# Side-chain changes in a nanobody against a helix-turn-helix regulator

The target was a bacterial helix-turn-helix transcriptional regulator.

Target sequence: MQRNRRPSLQTLRVLAALAERPRDWLYGLEIAERTALKSGSLYPILIRCAERGLLESQWLDPIEPGRPPRHAYRILPAGIRALEEAGGSSAPTTNPITSSREYFA

Starting nanobody, numbered sequentially along the chain: EVQLVESGGGLVQPGGSLRLSCAASGFPSNLIYVIGWVRRAPGKGEELVARILVITGRTSYADSVKGRFTISADISKNTAYLQMNSLRVEDTAVYYCARGPPFGGGTVSGFDYWGQGTLVTVSS

Co-folded model of the target and the binder:
Amino acid sequence: MQRNRRPSLQTLRVLAALAERPRDWLYGLEIAERTALKSGSLYPILIRCAERGLLESQWLDPIEPGRPPRHAYRILPAGIRALEEAGGSSAPTTNPITSSREYFA
Amino acid sequence: EVQLVESGGGLVQPGGSLRLSCAASGFPSNLIYVIGWVRRAPGKGEELVARILVITGRTSYADSVKGRFTISADISKNTAYLQMNSLRVEDTAVYYCARGPPFGGGTVSGFDYWGQGTLVTVSS
């Protein structure tokens, strides 16, 4: 049961693109450009991710007057956790623990 | 056990080119990570000069290197590269390859794994 909930590669690409700027709202066109996904693939992913609480959407008015509102998307903490799980993130905390915080010199 | 190993550093004249390599081993097989190149000049702090989000191929660069440096990744070889062109004396530094999760604002604090560094000296 639990195994059937692993996000697809395309879904992980969408979540990763949003996670680069997790506080920002991105329009679907920007997400499409960042992921190289066509709209027919992208929007079903966005809808399913929003339904699962991995990201949220809202209508935002553009700054420029006279343009219609557009759907914008932002990753939620559950989406970041899904990325961490898919990337095998549990390993980094066990190594390099010594945390020689000096990245240099 | 995970490892990042840099190579390709050396001495080069101003205007020259170098290609750095970062070979990764021991990591899980997935694309959900960022590779970055961070440099540290003597007596100076670290600078993230280039990064790539492997799963999308999206890159970004520090203003100091835009148009001169190019980061890339060859997934089949588990290797990332930094092509450095039009090198300047101020590019002299130890260059570190780093790897981290696919989130954050592109700062050095977001990297979990680091190589040992390779020295690049740009001098006449």
């Amino acid at each position: 049961m639990q195994r059937n909930r692993r996000p697809s590669l395309q879904t992980l690409r969408v979540l990763a693109a949003l996670a680069e700027r997790p506080r920002d709202w991105l329009y679907g066109l920007e997400i499409a450009e960042r992921t190289a996904l066509k709209s027919g693939s992208l929007y079903p992913i966005l809808i399913r991710c929003a339904e699962r609480g991995l990201l949220e959407s809202q209508w935002l008015d553009p700054i420029e007057p006279g343009r219609p509102p557009r759907h914008a998307y932002r990753i939620l903490p559950a989406g970041i956790r899904a990325l961490e799980e898919a990337g095998g993130s549990s390993a980094p905390t066990t190594n390099p623990i010594t945390s020689s915080r000096e990245y240099f010199a | 056990e995970v490892q990042l190993v840099e190579s390709g550093g050396g001495l080069v004249q101003p205007g020259g080119s170098l290609r750095l390599s970062c070979a990764a081993s021991g990591f899980p097989s997935n694309l959900i990570y960022v590779i970055g190149w961070v440099r540290r000049a003597p007596g100076k702090g670290e600078e993230l000069v280039a990064r790539i989000l492997v799963i999308t191929g999206r890159t970004s660069y520090a203003d100091s290197v835009k148009g001169r440096f190019t980061i890339s990744a060859d997934i089949s070889k588990n290797t990332a590269y930094l092509q450095m062109n039009s090198l300047r004396v101020e590019d002299t530094a130890v260059y570190y390859c780093a790897r981290g999760p696919p989130f954050g604002g592109g700062t050095v604090s977001g990297f979990d794994y680091w190589g040992q560094g390779t020295l690049v000296t740009v001098s006449s």

All structures and binding changes reflect a prediction model's assessment of each variant's interface, not measurements.

## I to W at position 55

Changing I to W at position 55, in CDR2, made predicted affinity much lower. Isoleucine had rested against the target's helical residues L9, L12 and R13, whereas the variant could not be placed reliably. Tryptophan was probably too bulky for this site.

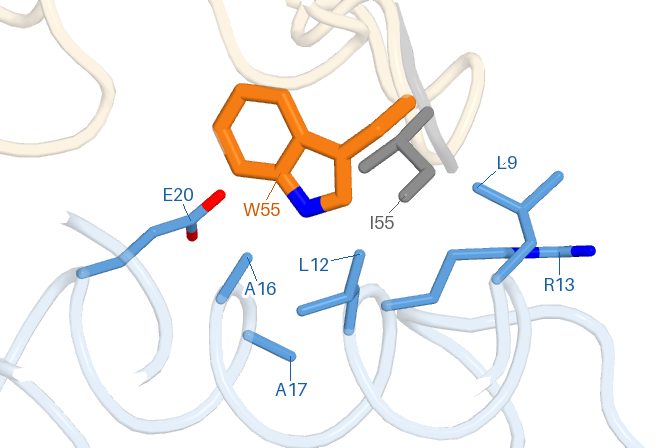
I to W at position 55, with the old side chain gray, the new one orange, and target residues including L9, L12 and R13 blue. Only one of the repeated predictions is pictured each time, with dashes for its possible hydrogen bonds; the text counts only contacts that most of the models share.

## I to Q at position 32

The change from I to Q at position 32, in CDR1, was predicted to be very harmful. I32 had touched target L12, A86 and G87, and no dependable binding arrangement emerged with glutamine. A polar amide likely suited this largely nonpolar patch poorly.

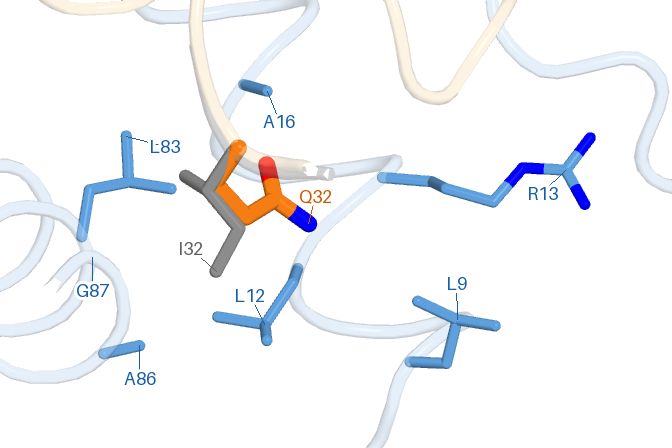
I to Q at position 32, overlaid on the parent's pose near target L12, A86 and G87.

## D to W at position 112

With D to W at position 112, in CDR3, predicted affinity was higher. Aspartate had contacted only target P92, but tryptophan lay along S90, A91 and P92, suggesting that its broad ring covered this loop better. Elsewhere, binder P102 gained contact with target A16, while binder F103 and Y113 lost contact with target A19 and P92, respectively. This variant replaced the starting design as the parent.

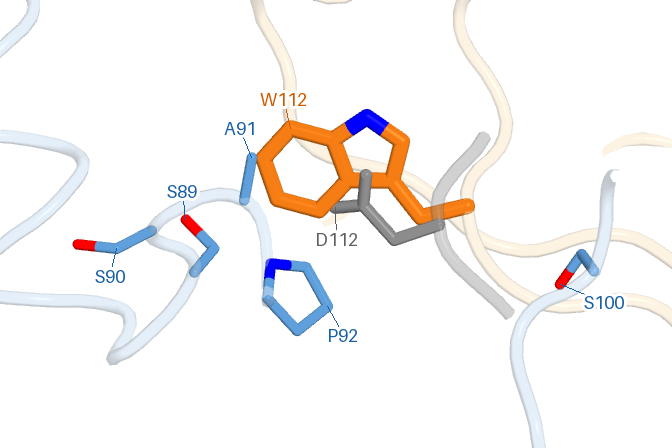
D to W at position 112, beside target S89, S90, A91 and P92.

## Y to H at position 113

Predicted affinity was far lower after Y to H at position 113, in CDR3. The parent's tyrosine had no consistent target contact, yet the histidine variant lacked a reliable placement. Direct contacts did not explain the loss.

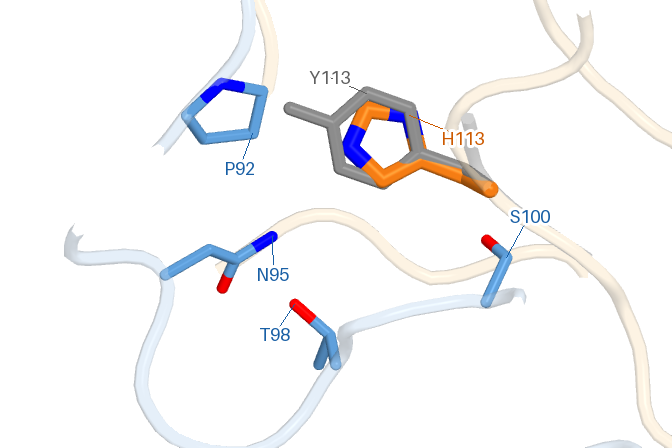
Y to H at position 113, overlaid on the parent's pose near target P92, N95, T98 and S100.

## N to Q at position 30

Lengthening a CDR1 side chain, N to Q at position 30, was predicted to be strongly harmful. Glutamine still touched target G87 but lost asparagine's hydrogen bond to its backbone, perhaps because the extra methylene displaced the amide. Binder P102 also lost contact with target A16, although binder I55 gained a backbone hydrogen bond to target R13.

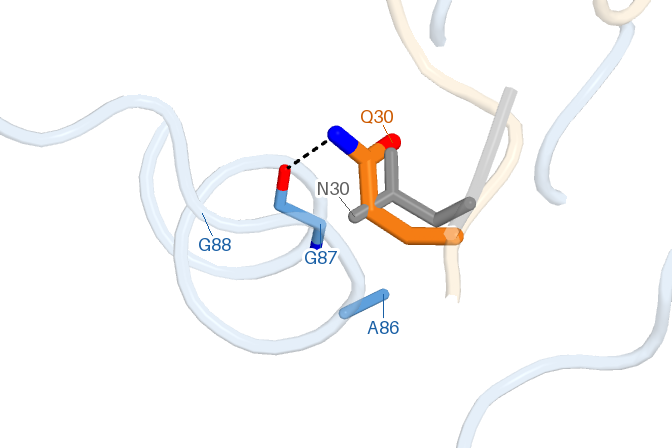
N to Q at position 30, beside target A86, G87 and G88.

## Y to S at position 113

The variant with Y to S at position 113 had much lower predicted affinity. Like histidine, serine left the complex without a convincing arrangement. Since tyrosine did not steadily touch the target, it may instead have supported the shape of CDR3.

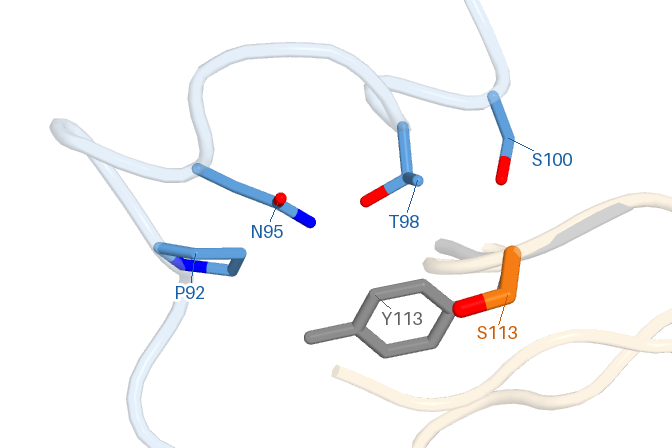
Y to S at position 113, superimposed on the parent's pose near target P92, N95, T98 and S100.

## P to H at position 102

In CDR3, P to H at position 102 was predicted to do substantial harm. Proline had sat against A16 on a target helix, and with histidine the binder's placement became uncertain. Either added bulk or the loss of proline's backbone constraint could have been responsible.

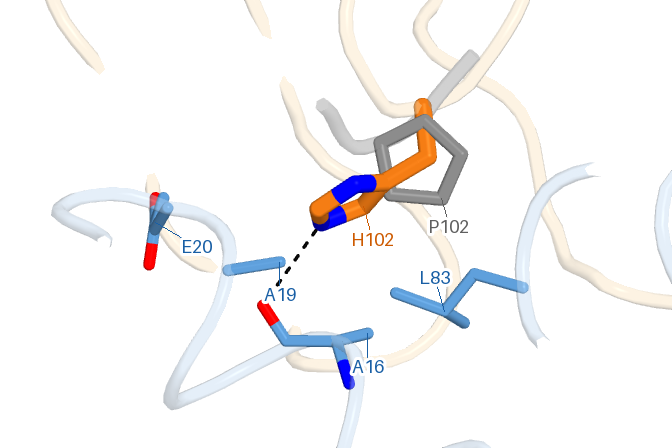
P to H at position 102, with target A16, A19, E20 and L83.

## L to V at position 53

Shortening L to V at position 53, in CDR2, lowered predicted affinity sharply. Leucine had reached target A16 and E20, whereas valine retained only E20, and the binder shifted on the target. Leucine's extra reach apparently helped seat it against the helix.

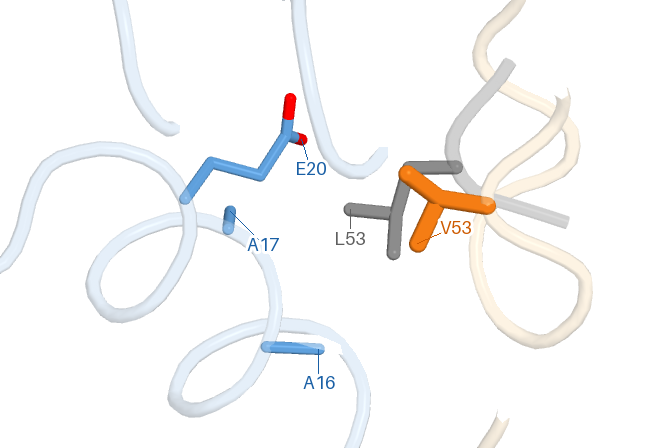
L to V at position 53, beside target A16, A17 and E20.

## W to F at position 112

Predicted affinity fell far below the parent's with W to F at position 112. Tryptophan had spanned target S90, A91 and P92, but phenylalanine held no lasting contact. Aromatic character alone seemed insufficient without the larger double ring.

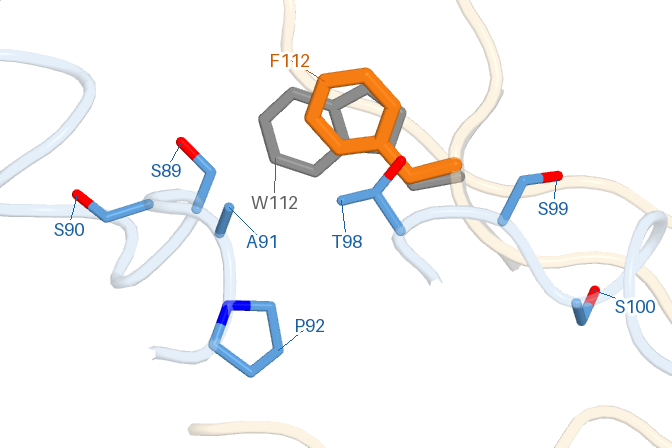
W to F at position 112, near target S90, A91 and P92.

## R to D at position 58

A charge reversal in CDR2, R to D at position 58, was predicted to be very harmful. Arginine had formed a salt bridge with target E20 while lying against the like-charged target R34. The variant had no trustworthy placement. Although aspartate might have complemented R34, it removed the bridge and may have repelled E20.

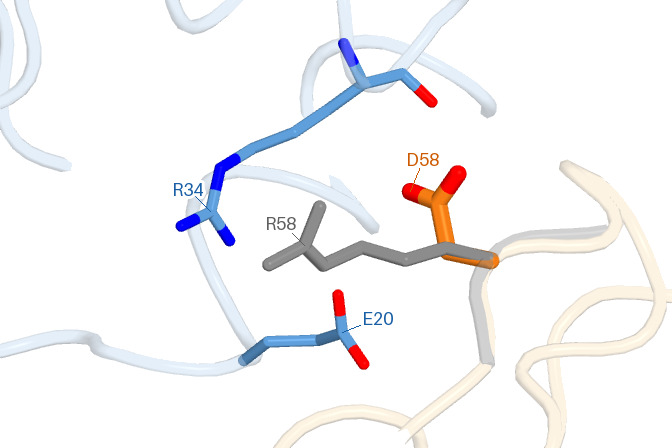
R to D at position 58, overlaid on the parent's pose with target E20 and R34.

## L to W at position 31

Changing L to W at position 31, in CDR1, gave much lower predicted affinity. Leucine had only grazed target L9, and tryptophan made fuller contact with it. The contacts therefore did not account for the outcome.

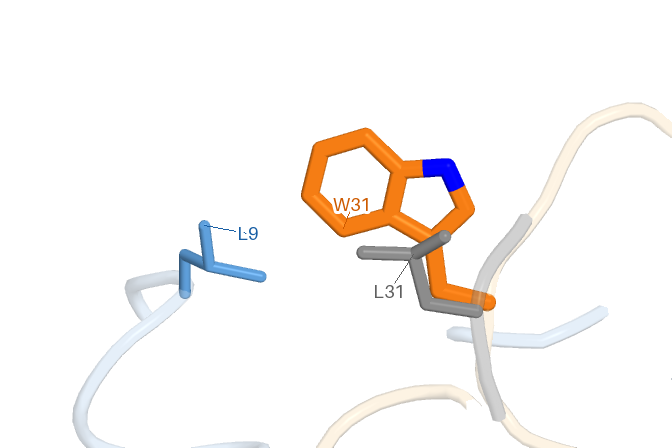
L to W at position 31, next to target L9.

## P to F at position 102

The change from P to F at position 102 was predicted to be severely harmful. The parent's contact with target A16 gave way to a poorly defined complex. Together with the histidine variant, this suggested a need for proline's compactness or rigidity, which a nonpolar aromatic ring could not supply.

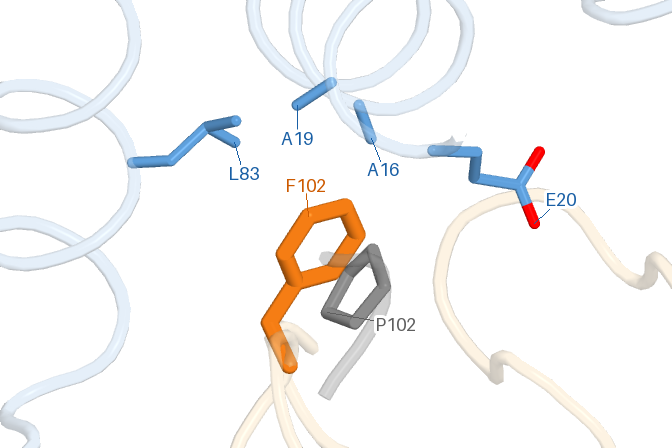
P to F at position 102, with target A16, A19, E20 and L83.

## F to W at position 103

Enlarging F to W at position 103, in CDR3, was predicted to be helpful. Tryptophan kept phenylalanine's contacts with target I80, L83 and E84 and added A19. The larger ring probably bridged these two helical stretches more fully. This variant, which retained W112, became the parent.

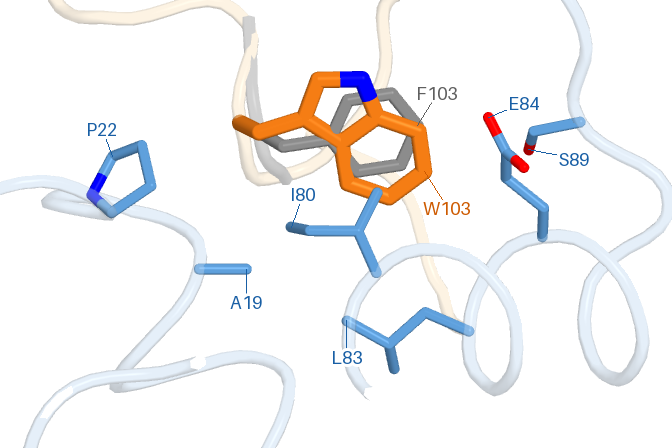
F to W at position 103, among target A19, I80, L83 and E84.

## N to S at position 30

The change from N to S at position 30 was predicted to be harmless, leaving affinity about the same. Both residues touched target G87 and hydrogen-bonded to its backbone. Set beside glutamine, serine suggested that a short side chain preserving this bond was sufficient. The parent kept N30.

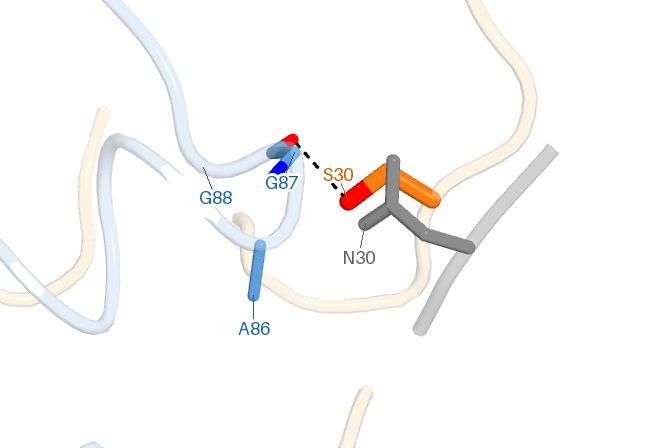
N to S at position 30, beside target A86, G87 and G88.

## L to V at position 31

With L to V at position 31, predicted affinity was far lower. Despite leucine's marginal contact with target L9, the valine variant could not be positioned with confidence. Because larger and smaller replacements both fared badly, leucine may have helped shape CDR1.

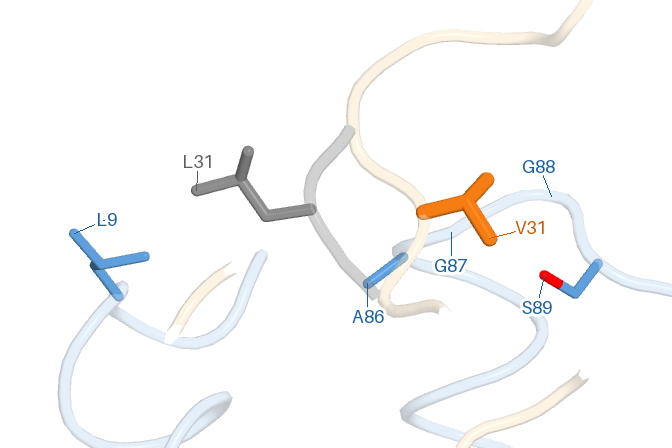
L to V at position 31, superimposed on the parent's pose near target L9, A86 and G87.

## R to Y at position 58

Changing R to Y at position 58 raised predicted affinity. Tyrosine gave up the salt bridge to target E20 but stayed against target R34 without the opposition of like charges. Binder W114 also gained contact with target F104. A neutral ring plausibly suited a site flanked by opposite charges, where arginine and aspartate each risked repulsion. The change was kept.

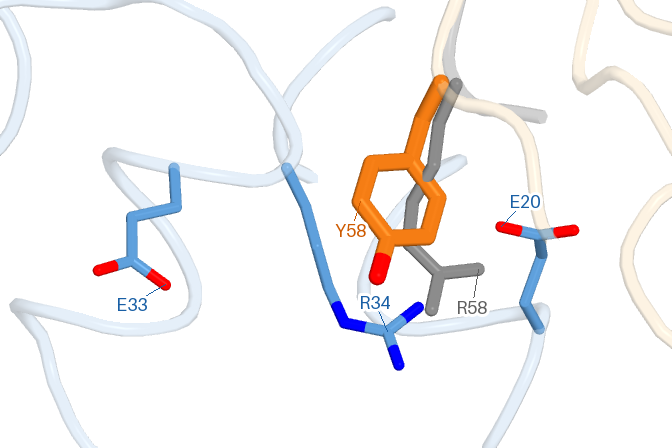
R to Y at position 58, with target E20, E33 and R34.

## The resulting design and the target's preferences

The best design combined R to Y at position 58, F to W at position 103 and D to W at position 112. Its predicted affinity was much higher than the starting design's, and its interface was modelled with confidence.

Final sequence: EVQLVESGGGLVQPGGSLRLSCAASGFPSNLIYVIGWVRRAPGKGEELVARILVITGYTSYADSVKGRFTISADISKNTAYLQMNSLRVEDTAVYYCARGPPWGGGTVSGFWYWGQGTLVTVSS

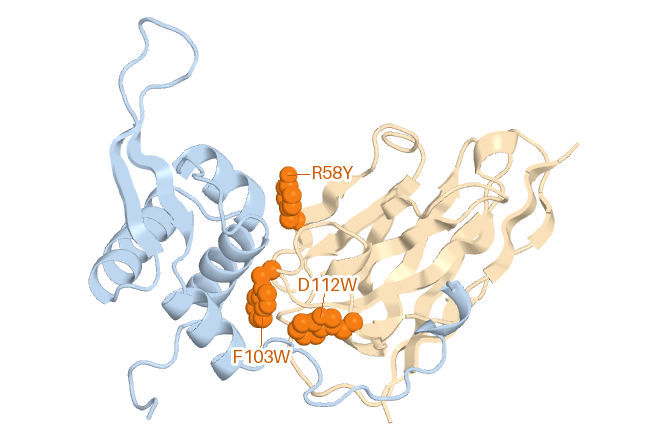
The whole final complex, with the target pale blue, the binder pale orange and the changed side chains as orange spheres.

The predictions favored tryptophan at two CDR3 positions: 103, against target A19, I80, L83 and E84, and 112, along the target loop from S89 to P92. On the target helix bearing L12 and A16, they favored the binder's medium-sized aliphatic residues I32, L53 and I55. Position 58 did best with neutral tyrosine beside target R34, and position 30 with asparagine or serine, short polar residues that hydrogen-bonded to the backbone of target G87.

The final interface also included a salt bridge from binder R51 to target E20, binder T56 against target R13 and T35, and framework residues R40, E46, Y96 and W114 around target F104. These positions were not varied, so their preferences remained unknown.

The predictions argued against aromatic bulk at positions 55 and 102, glutamine at 30 and 32, smaller side chains at 53 and 112, and aspartate at 58. They also favored keeping binder L31, P102 and Y113, which touched the target little or not at all but tolerated none of the replacements tried.